Engineer: The target is a glycosyltransferase family 9 protein from Sphingomonadaceae.

Target sequence: MSEPLEIIVSPFSNSLVRDWPGASYSALIQLLLESLPAEVLIRVIGTQSQAMRADEIVRSLDAARVFNDCGRYAWAVVEAALGRASCVIGNNSGIAHLAARLGIPTVCVFGGSHQRAEWRPIGPNVTIISRAIWCSPCHLDRLAQCHHDKACLREIGPAEVAKAVMAGMARERNMPKKHMAERI

Starting minibinder: SEDEELIREAEEFAERFIRALAREGVDEEEARRLFREYMRENEREYEAREELLEGLSRGGRFAFYVMASMLDLADLFRPSDEVAEAFFY

Co-folded model of the target and the binder:
């Protein structure tokens, strides 16, 4: 069944030290809008309390194609929303793990903090983007503890992430469709 | 060791999740029993597909099975949005 192409961006976590900067997500989304067909929609998800942070990410982007959906995906329906996505992008989180196990193309941006790449999502179409820098792993869980301005995350450029998204989506198009609930 | 610390971290995370389910009325003993069953099932499933586990240490595999099993519990018991947000968002 051919459905509208949707990309889900899950940019937040319960620890700011693990969050790729909002400006980086804004630049990523702009690159995706420029690189993908006009019918592709982008939905930023998160909790209701994260809605204001998501507004900052999307404020200067095309409001006809980019939506702040924070607070709109209760747990009961989030799996179905992920299953309809053509790609899921975000930090290391339960959302990324769920998308990966559903077989959805998943791009995960990893910091070098307490939750190392060893918590990574696993699935048939998962891309992990991280940097190995001198202070990694630091095992920090609060932003105030980081004295390097999250260098491990800042050094990950939006263009690299955009290429991974497009590559993941291209792999999905060239593969037989799988059941949404199918595990690998 | 690094593996032992990661395993302990993952165990603590799972413990907090199970207790959160229990505070919402889920039978804690049953949730623990099912969690252990999911851990064994996930281990069997993913160990049969070693290619997907490439690069993970013993502790990394354990942490992955914990997350997968917590998601299995969440599918079964359907935590409130408050609990889901605390553990998965």
């Amino acid at each position: 069944m051919s459905e509208p192409l949707e990309i889900i961006v899950s940019p937040f976590s319960n620890s700011l030290v693990r969050d790729w900067p909002g400006a980086s997500y804004s630049a990523l989304i702009q690159l995706l809008l420029e690189s993908l067909p006009a019918e592709v929609l982008i939905r930023v998800i998160g909790t209701q309390s994260q809605a204001m942070r998501a507004d900052e990410i999307v404020r200067s982007l095309d409001a006809a194609r980019v939506f702040n959906d924070c607070g709109r995906y209760a747990w009961a329906v989030v799996e179905a929303a992920l299953g309809r996505a053509s790609c899921v992008i975000g930090n290391n989180s339960g959302i990324a793990h769920l998308a990966a196990r559903l077989g959805i193309p998943t791009v995960c941006v990893f910091g070098g903090s307490h939750q190392r790449a060893e918590w990574r999502p696993i699935g048939p179409n998962v891309t992990i983007i991280s940097r190995a820098i001198w202070c990694s792993p630091c095992h920090l869980d609060r932003l105030a503890q980081c004295h390097h301005d999250k260098a491990c995350l800042r050094e990950i450029g939006p263009a690299e992430v955009a290429k991974a998204v497009m590559a993941g989506m291209a792999r999905e198009r060239n593969m037989p469709k799988k059941h949404m609930a199918e595990r690998i | 060791s690094e593996d032992e610390e990661l395993i302990r971290e993952a165990e603590e995370f799972a413990e907090r999740f199970i207790r959160a389910l229990a505070r919402e009325g889920v039978d804690e003993e049953e949730a623990r029993r099912l969690f252990r069953e999911y851990m064994r099932e996930n281990e069997r499933e993913y160990e049969a597909r070693e290619e997907l586990l490439e690069g993970l240490s013993r502790g990394g595999r354990f942490a992955f099975y914990v997350m997968a099993s917590m998601l299995d519990l969440a599918d079964l018991f359907r935590p409130s949005d408050e609990v889901a947000e605390a553990f998965f968002y």

Analyst: All structures and binding effects here are computed, and would need confirming by experiment.

Engineer: Binder L52 rests on target I122, while binder F88 lies against target W75 and G94. Verdict on L52V+F88L?

Analyst: Predicted neutral, so the starting design remains the baseline. V52 still meets I122. L88 keeps W75 and the backbone hydrogen bonds to target G94 and I95, but no longer packs against G94. Smaller hydrophobic side chains seem adequate here.

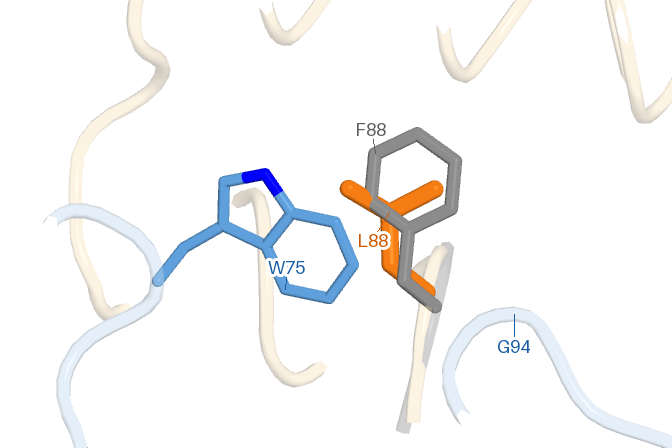
F88L beside target W75 and G94, with the old side chain gray, the new one orange and target residues blue. In every panel, a dashed line is a polar contact in that particular model; the text counts only contacts that most of the models share.

Engineer: Binder E2, in helix 1, forms a salt bridge with target R116, and loop residue S57 has no lasting contact. What verdict would you give E2R+S57N?

Analyst: Favourable; predicted binding goes up, and this becomes the baseline. R2 pairs with target E118 and leans on H139, though binder N42 and E45 lose their links to target R183. N57 stays unengaged, so the arginine is the likelier contributor, but the pair doesn't separate them.

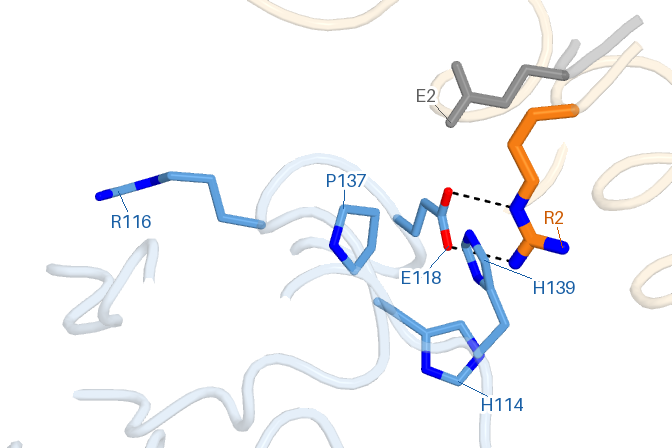
E2R with target R116, E118 and H139.

Engineer: Binder L6 sits against target E118 and W119, and binder A86 grazes target N14. Is the design a worse binder after L6R+A86N?

Analyst: Yes, it's predicted to bind far worse, and no reliable bound arrangement emerges. A charged arginine may suit the packing against W119 poorly, though either mutation could be responsible.

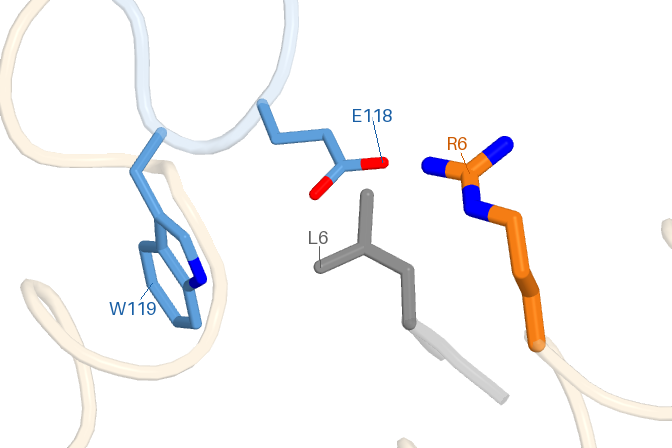
L6R overlaid on the earlier design's pose, beside target E118 and W119.

Engineer: Binder N42, in helix 2, now has no stable partner, and G60, in helix 3, just brushes target A117. Would N42L+G60S hurt binding?

Analyst: No, the prediction shows no real effect, and neither is kept. L42 makes no lasting contact, while S60 settles against A117. That gain may be offset, since binder Y46 leaves target I122 and binder L52 and E54 lose their backbone hydrogen bonds to target R120.

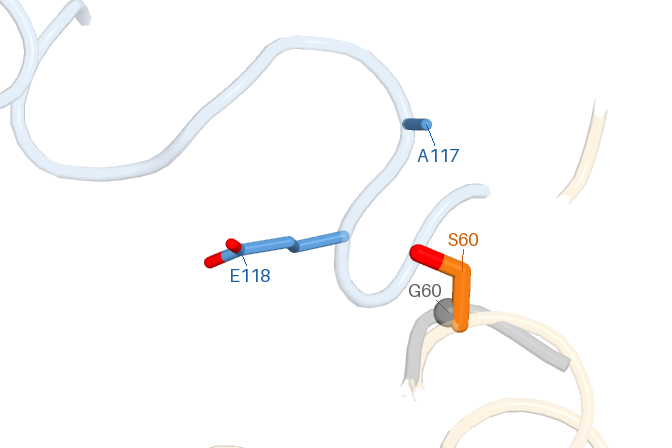
G60S next to target A117 and E118.

Engineer: Back to binder L6, lying on target E118 and W119. Does L6T leave binding intact?

Analyst: No, it severely impairs predicted binding. T6 hardly reaches E118 and no longer packs against W119, and the salt bridge from binder R2 to E118 is among the other losses. Threonine is probably too short and polar to replace leucine. That also makes L6R the stronger suspect in the earlier pair.

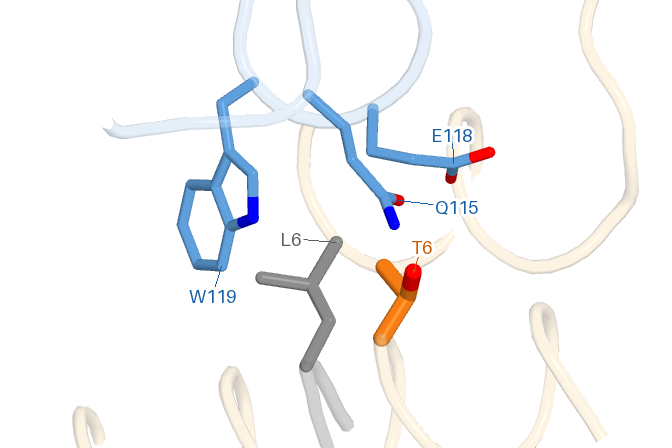
L6T with target Q115, E118 and W119.

Engineer: Binder A10, a helical turn along, also touches target W119. Would A10V be a step backward?

Analyst: Yes, modelled binding worsens sharply. V10 still meets W119, but binder Y46, L52 and M67 lose contacts with target I122, R120 and G94 respectively. The branched side chain may be too bulky here, nudging the rest of the interface out of place.

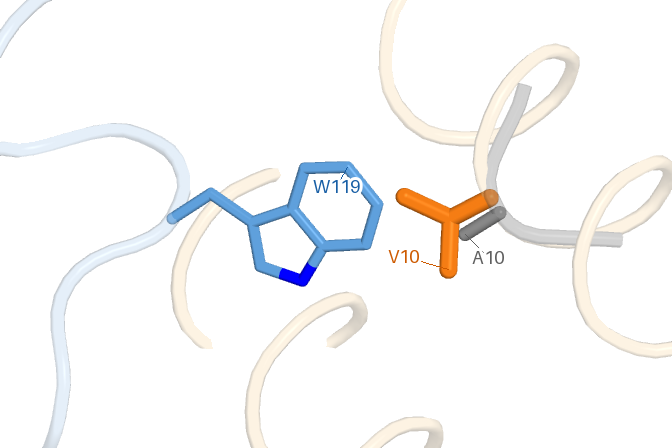
A10V beside target W119.

Engineer: Binder F13 rests on target W119, and binder L56, in a loop, on target A117, R120 and I122. Verdict on F13Y+L56Y?

Analyst: Detrimental, by prediction. Y13 keeps W119. Y56 keeps R120 and I122 and hydrogen-bonds to the target backbone at R120 and P121, but gives up A117, while binder L52 loses its bond to R120. The larger ring may distort the loop, although this variant alone can't assign blame.

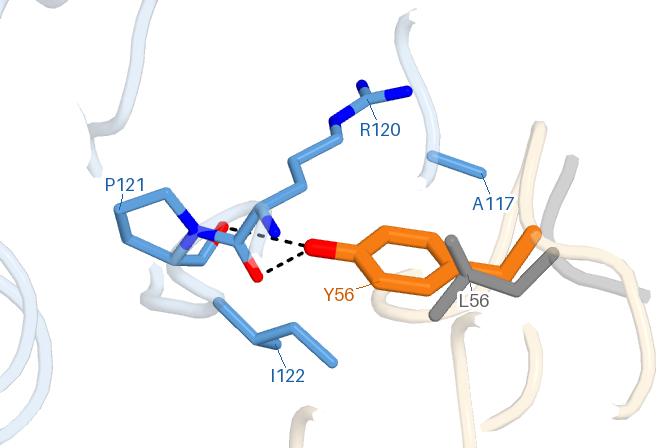
L56Y among target A117, R120, P121 and I122.

Engineer: Binder E85, in helix 4, lies against target T47. What verdict would you give E85I?

Analyst: Strongly unfavourable; expected binding drops, and the binder has no dependable placement. There are no new contacts to interpret, but isoleucine may be a poor match for the polar surface around T47, and it favours helices less than glutamate does.

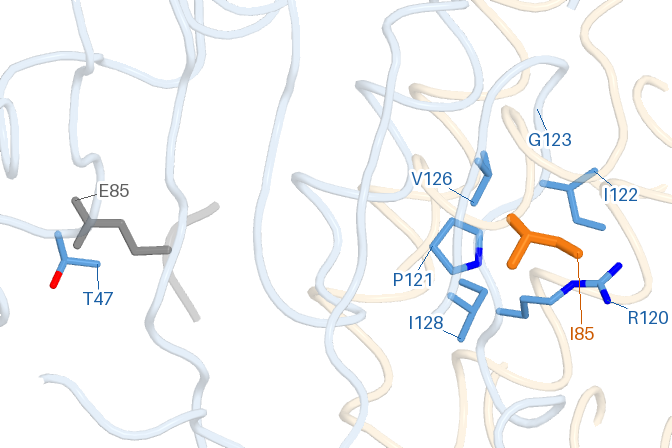
E85I superimposed on the earlier design's pose, with target residues including T47.

Engineer: Take binder L56 again, on target A117, R120 and I122, together with binder G60, which skims A117. Is L56Y+G60S a worse binder than the baseline?

Analyst: Yes, far worse in the prediction, with no trustworthy complex. G60S was tolerated alongside N42L, whereas both variants containing L56Y fall behind. I suspect the tyrosine, perhaps aggravated by enlarging two residues near A117 at once.

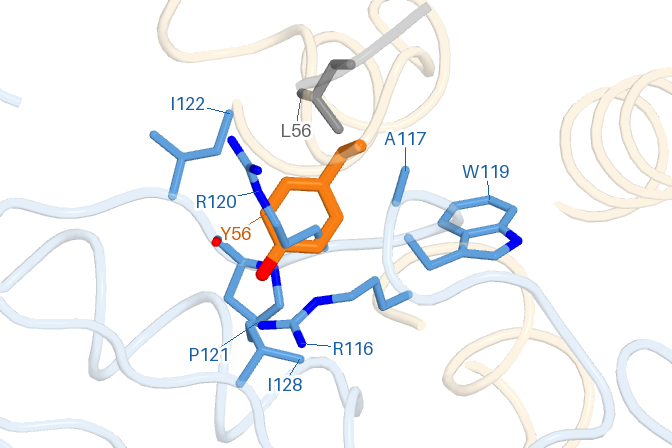
L56Y placed on the earlier design's pose, near target A117, R120, P121 and I122.

Engineer: Binder L71, in helix 3, nestles among target W75, H97, L98 and R101. Binder D81 touches target A74 and hydrogen-bonds to the W75 backbone. Would L71P+D81A hurt?

Analyst: Yes, it's predicted to hurt badly, leaving the binding mode unresolved. Proline probably disrupts the helix as well as removing a well-packed leucine, but a contribution from D81A can't be excluded.

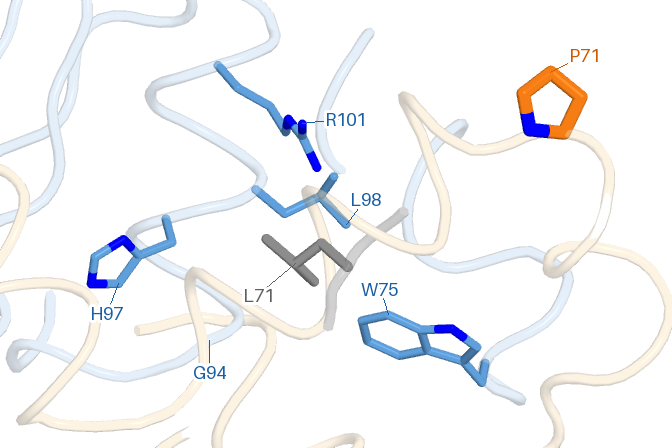
L71P overlaid on the earlier design's pose, among target W75, H97, L98 and R101.

Engineer: Binder L52 contacts target I122, and its backbone hydrogen-bonds to target R120. Does L52V alone leave binding intact?

Analyst: Yes, computed binding is essentially untouched, and the baseline keeps leucine. V52 preserves both interactions, presumably because it is still hydrophobic and the hydrogen bond needs no particular side chain.

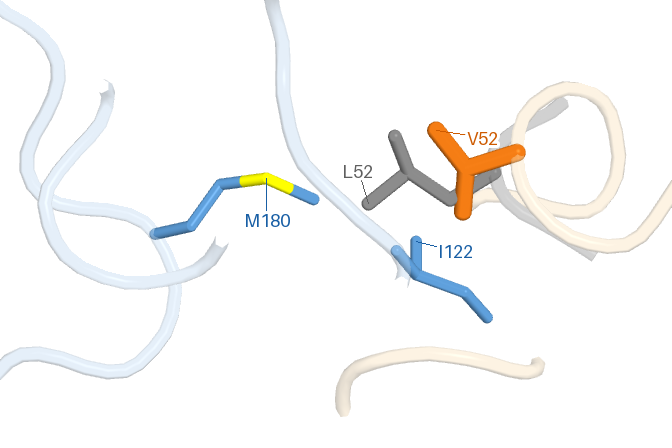
L52V with target I122 and M180.

Engineer: Binder E45, in helix 2, has no persistent target contact in the baseline. Would E45Q be a step backward?

Analyst: No, the prediction is more like standing still, so it isn't adopted. Q45 only brushes target R183 and I184. With the original salt bridge already gone, removing the charge probably costs little.

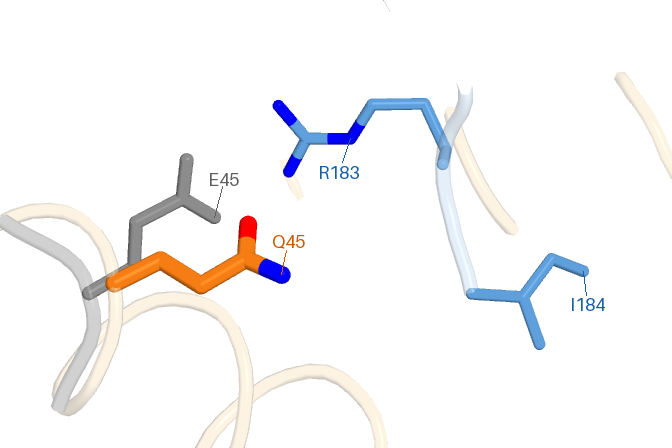
E45Q near target R183 and I184.

Engineer: Binder D75, in helix 3, sits close to another negative charge, target E79. Verdict on D75R?

Analyst: Predicted beneficial, and it joins the baseline. R75 forms a salt bridge with E79, so repulsion likely turns into attraction. Binder E85 also gains target Q50, and binder Y89 gains target I45 and a backbone hydrogen bond with S13. Meanwhile binder L71 loses target R101, and binder D81 loosens its hold on target A74 and W75.

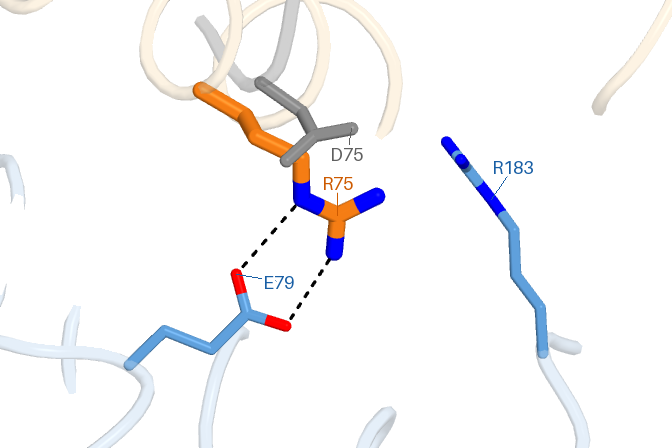
D75R with target E79 and R183.

Engineer: Binder D81, in helix 4, now only grazes target T47, Y73, A74 and W75. What verdict would you give D81S?

Analyst: Neutral; modelled binding is flat, and aspartate stays. S81 makes just a glancing contact with T47. This side chain seems to contribute little in the current arrangement.

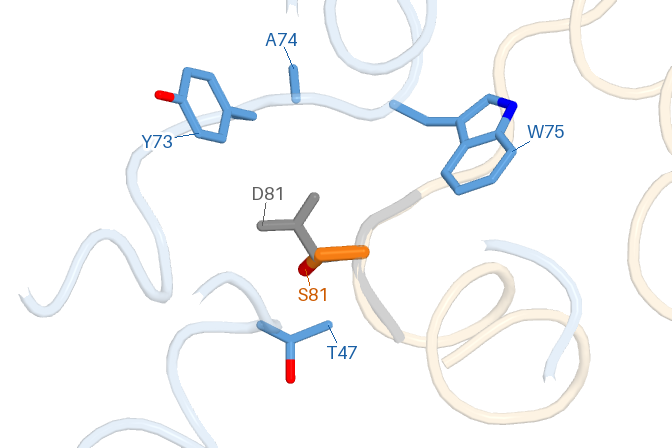
D81S beside target T47, Y73, A74 and W75.

Engineer: Binder F13 still rests on target W119. Is the design a worse binder after F13Y alone?

Analyst: No, it's expected to bind about the same, so phenylalanine stays. Y13 keeps W119 and adds a hydrogen bond to target N14, which may merely replace one with water. This points further toward L56Y as the problem in F13Y+L56Y, although the baseline has since changed.

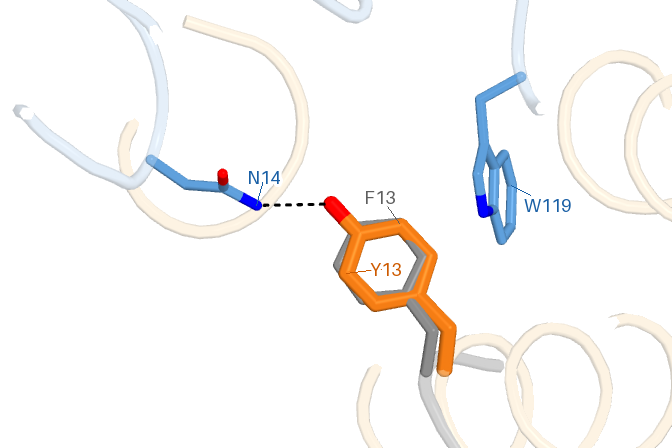
F13Y with target N14 and W119.

Engineer: Binder A74, in helix 3, sits against target W75. Would A74D hurt how the binder sticks?

Analyst: Yes, it's predicted to hurt greatly, and no convincing bound structure remains. The likely cause is a larger, charged group pressed against the tryptophan ring, where it would shed water without gaining a partner.

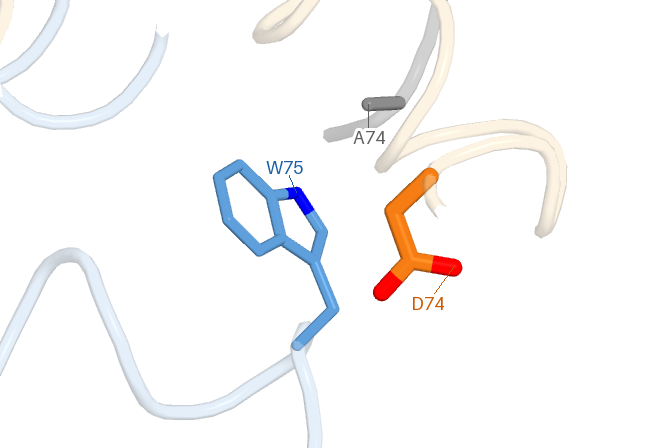
A74D superimposed on the earlier design's pose, beside target W75.

Engineer: Which design comes out best overall?

Analyst: The one carrying E2R+S57N+D75R, which is predicted to bind far better than the start, with a confidently modelled interface.

Final sequence: SRDEELIREAEEFAERFIRALAREGVDEEEARRLFREYMRENEREYEAREELLEGLNRGGRFAFYVMASMLDLARLFRPSDEVAEAFFY

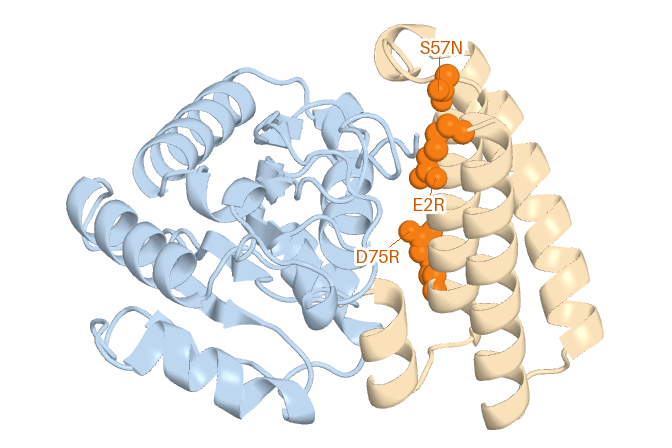
The whole final complex, with the target pale blue, the binder pale orange and side chains that differ from the start as orange spheres.

Engineer: What does this target want from a binder?

Analyst: The predictions favour close hydrophobic packing around two target tryptophans. W119 is met by binder L6, A10, F13, A63 and M67, and W75 by binder L71, A74, P79, A84, F88 and Y89. Size appears to matter: keep leucine at 6, alanine at 10 and 74, and probably leucine at 71. Position 13 accepts tyrosine, and 88 seems to accept leucine.

Target A117, R120 and I122 form another patch, covered by binder Y46, L56 and F64, with backbone hydrogen bonds from L52 and E54. Valine serves at 52, while 56 appears to prefer leucine to tyrosine.

Around these patches, the predictions favour complementary charges: binder R75 against target E79, binder D72 against target R101 and R183, and probably binder R2 against target E118. Keep binder E85, which hydrogen-bonds to target T47 and S49 in the final model. Avoid putting charged or short polar residues into the tryptophan packing, adding bulk at 10 or 56, or placing proline within helix 3, and don't expect an extra hydrogen bond alone to improve predicted binding.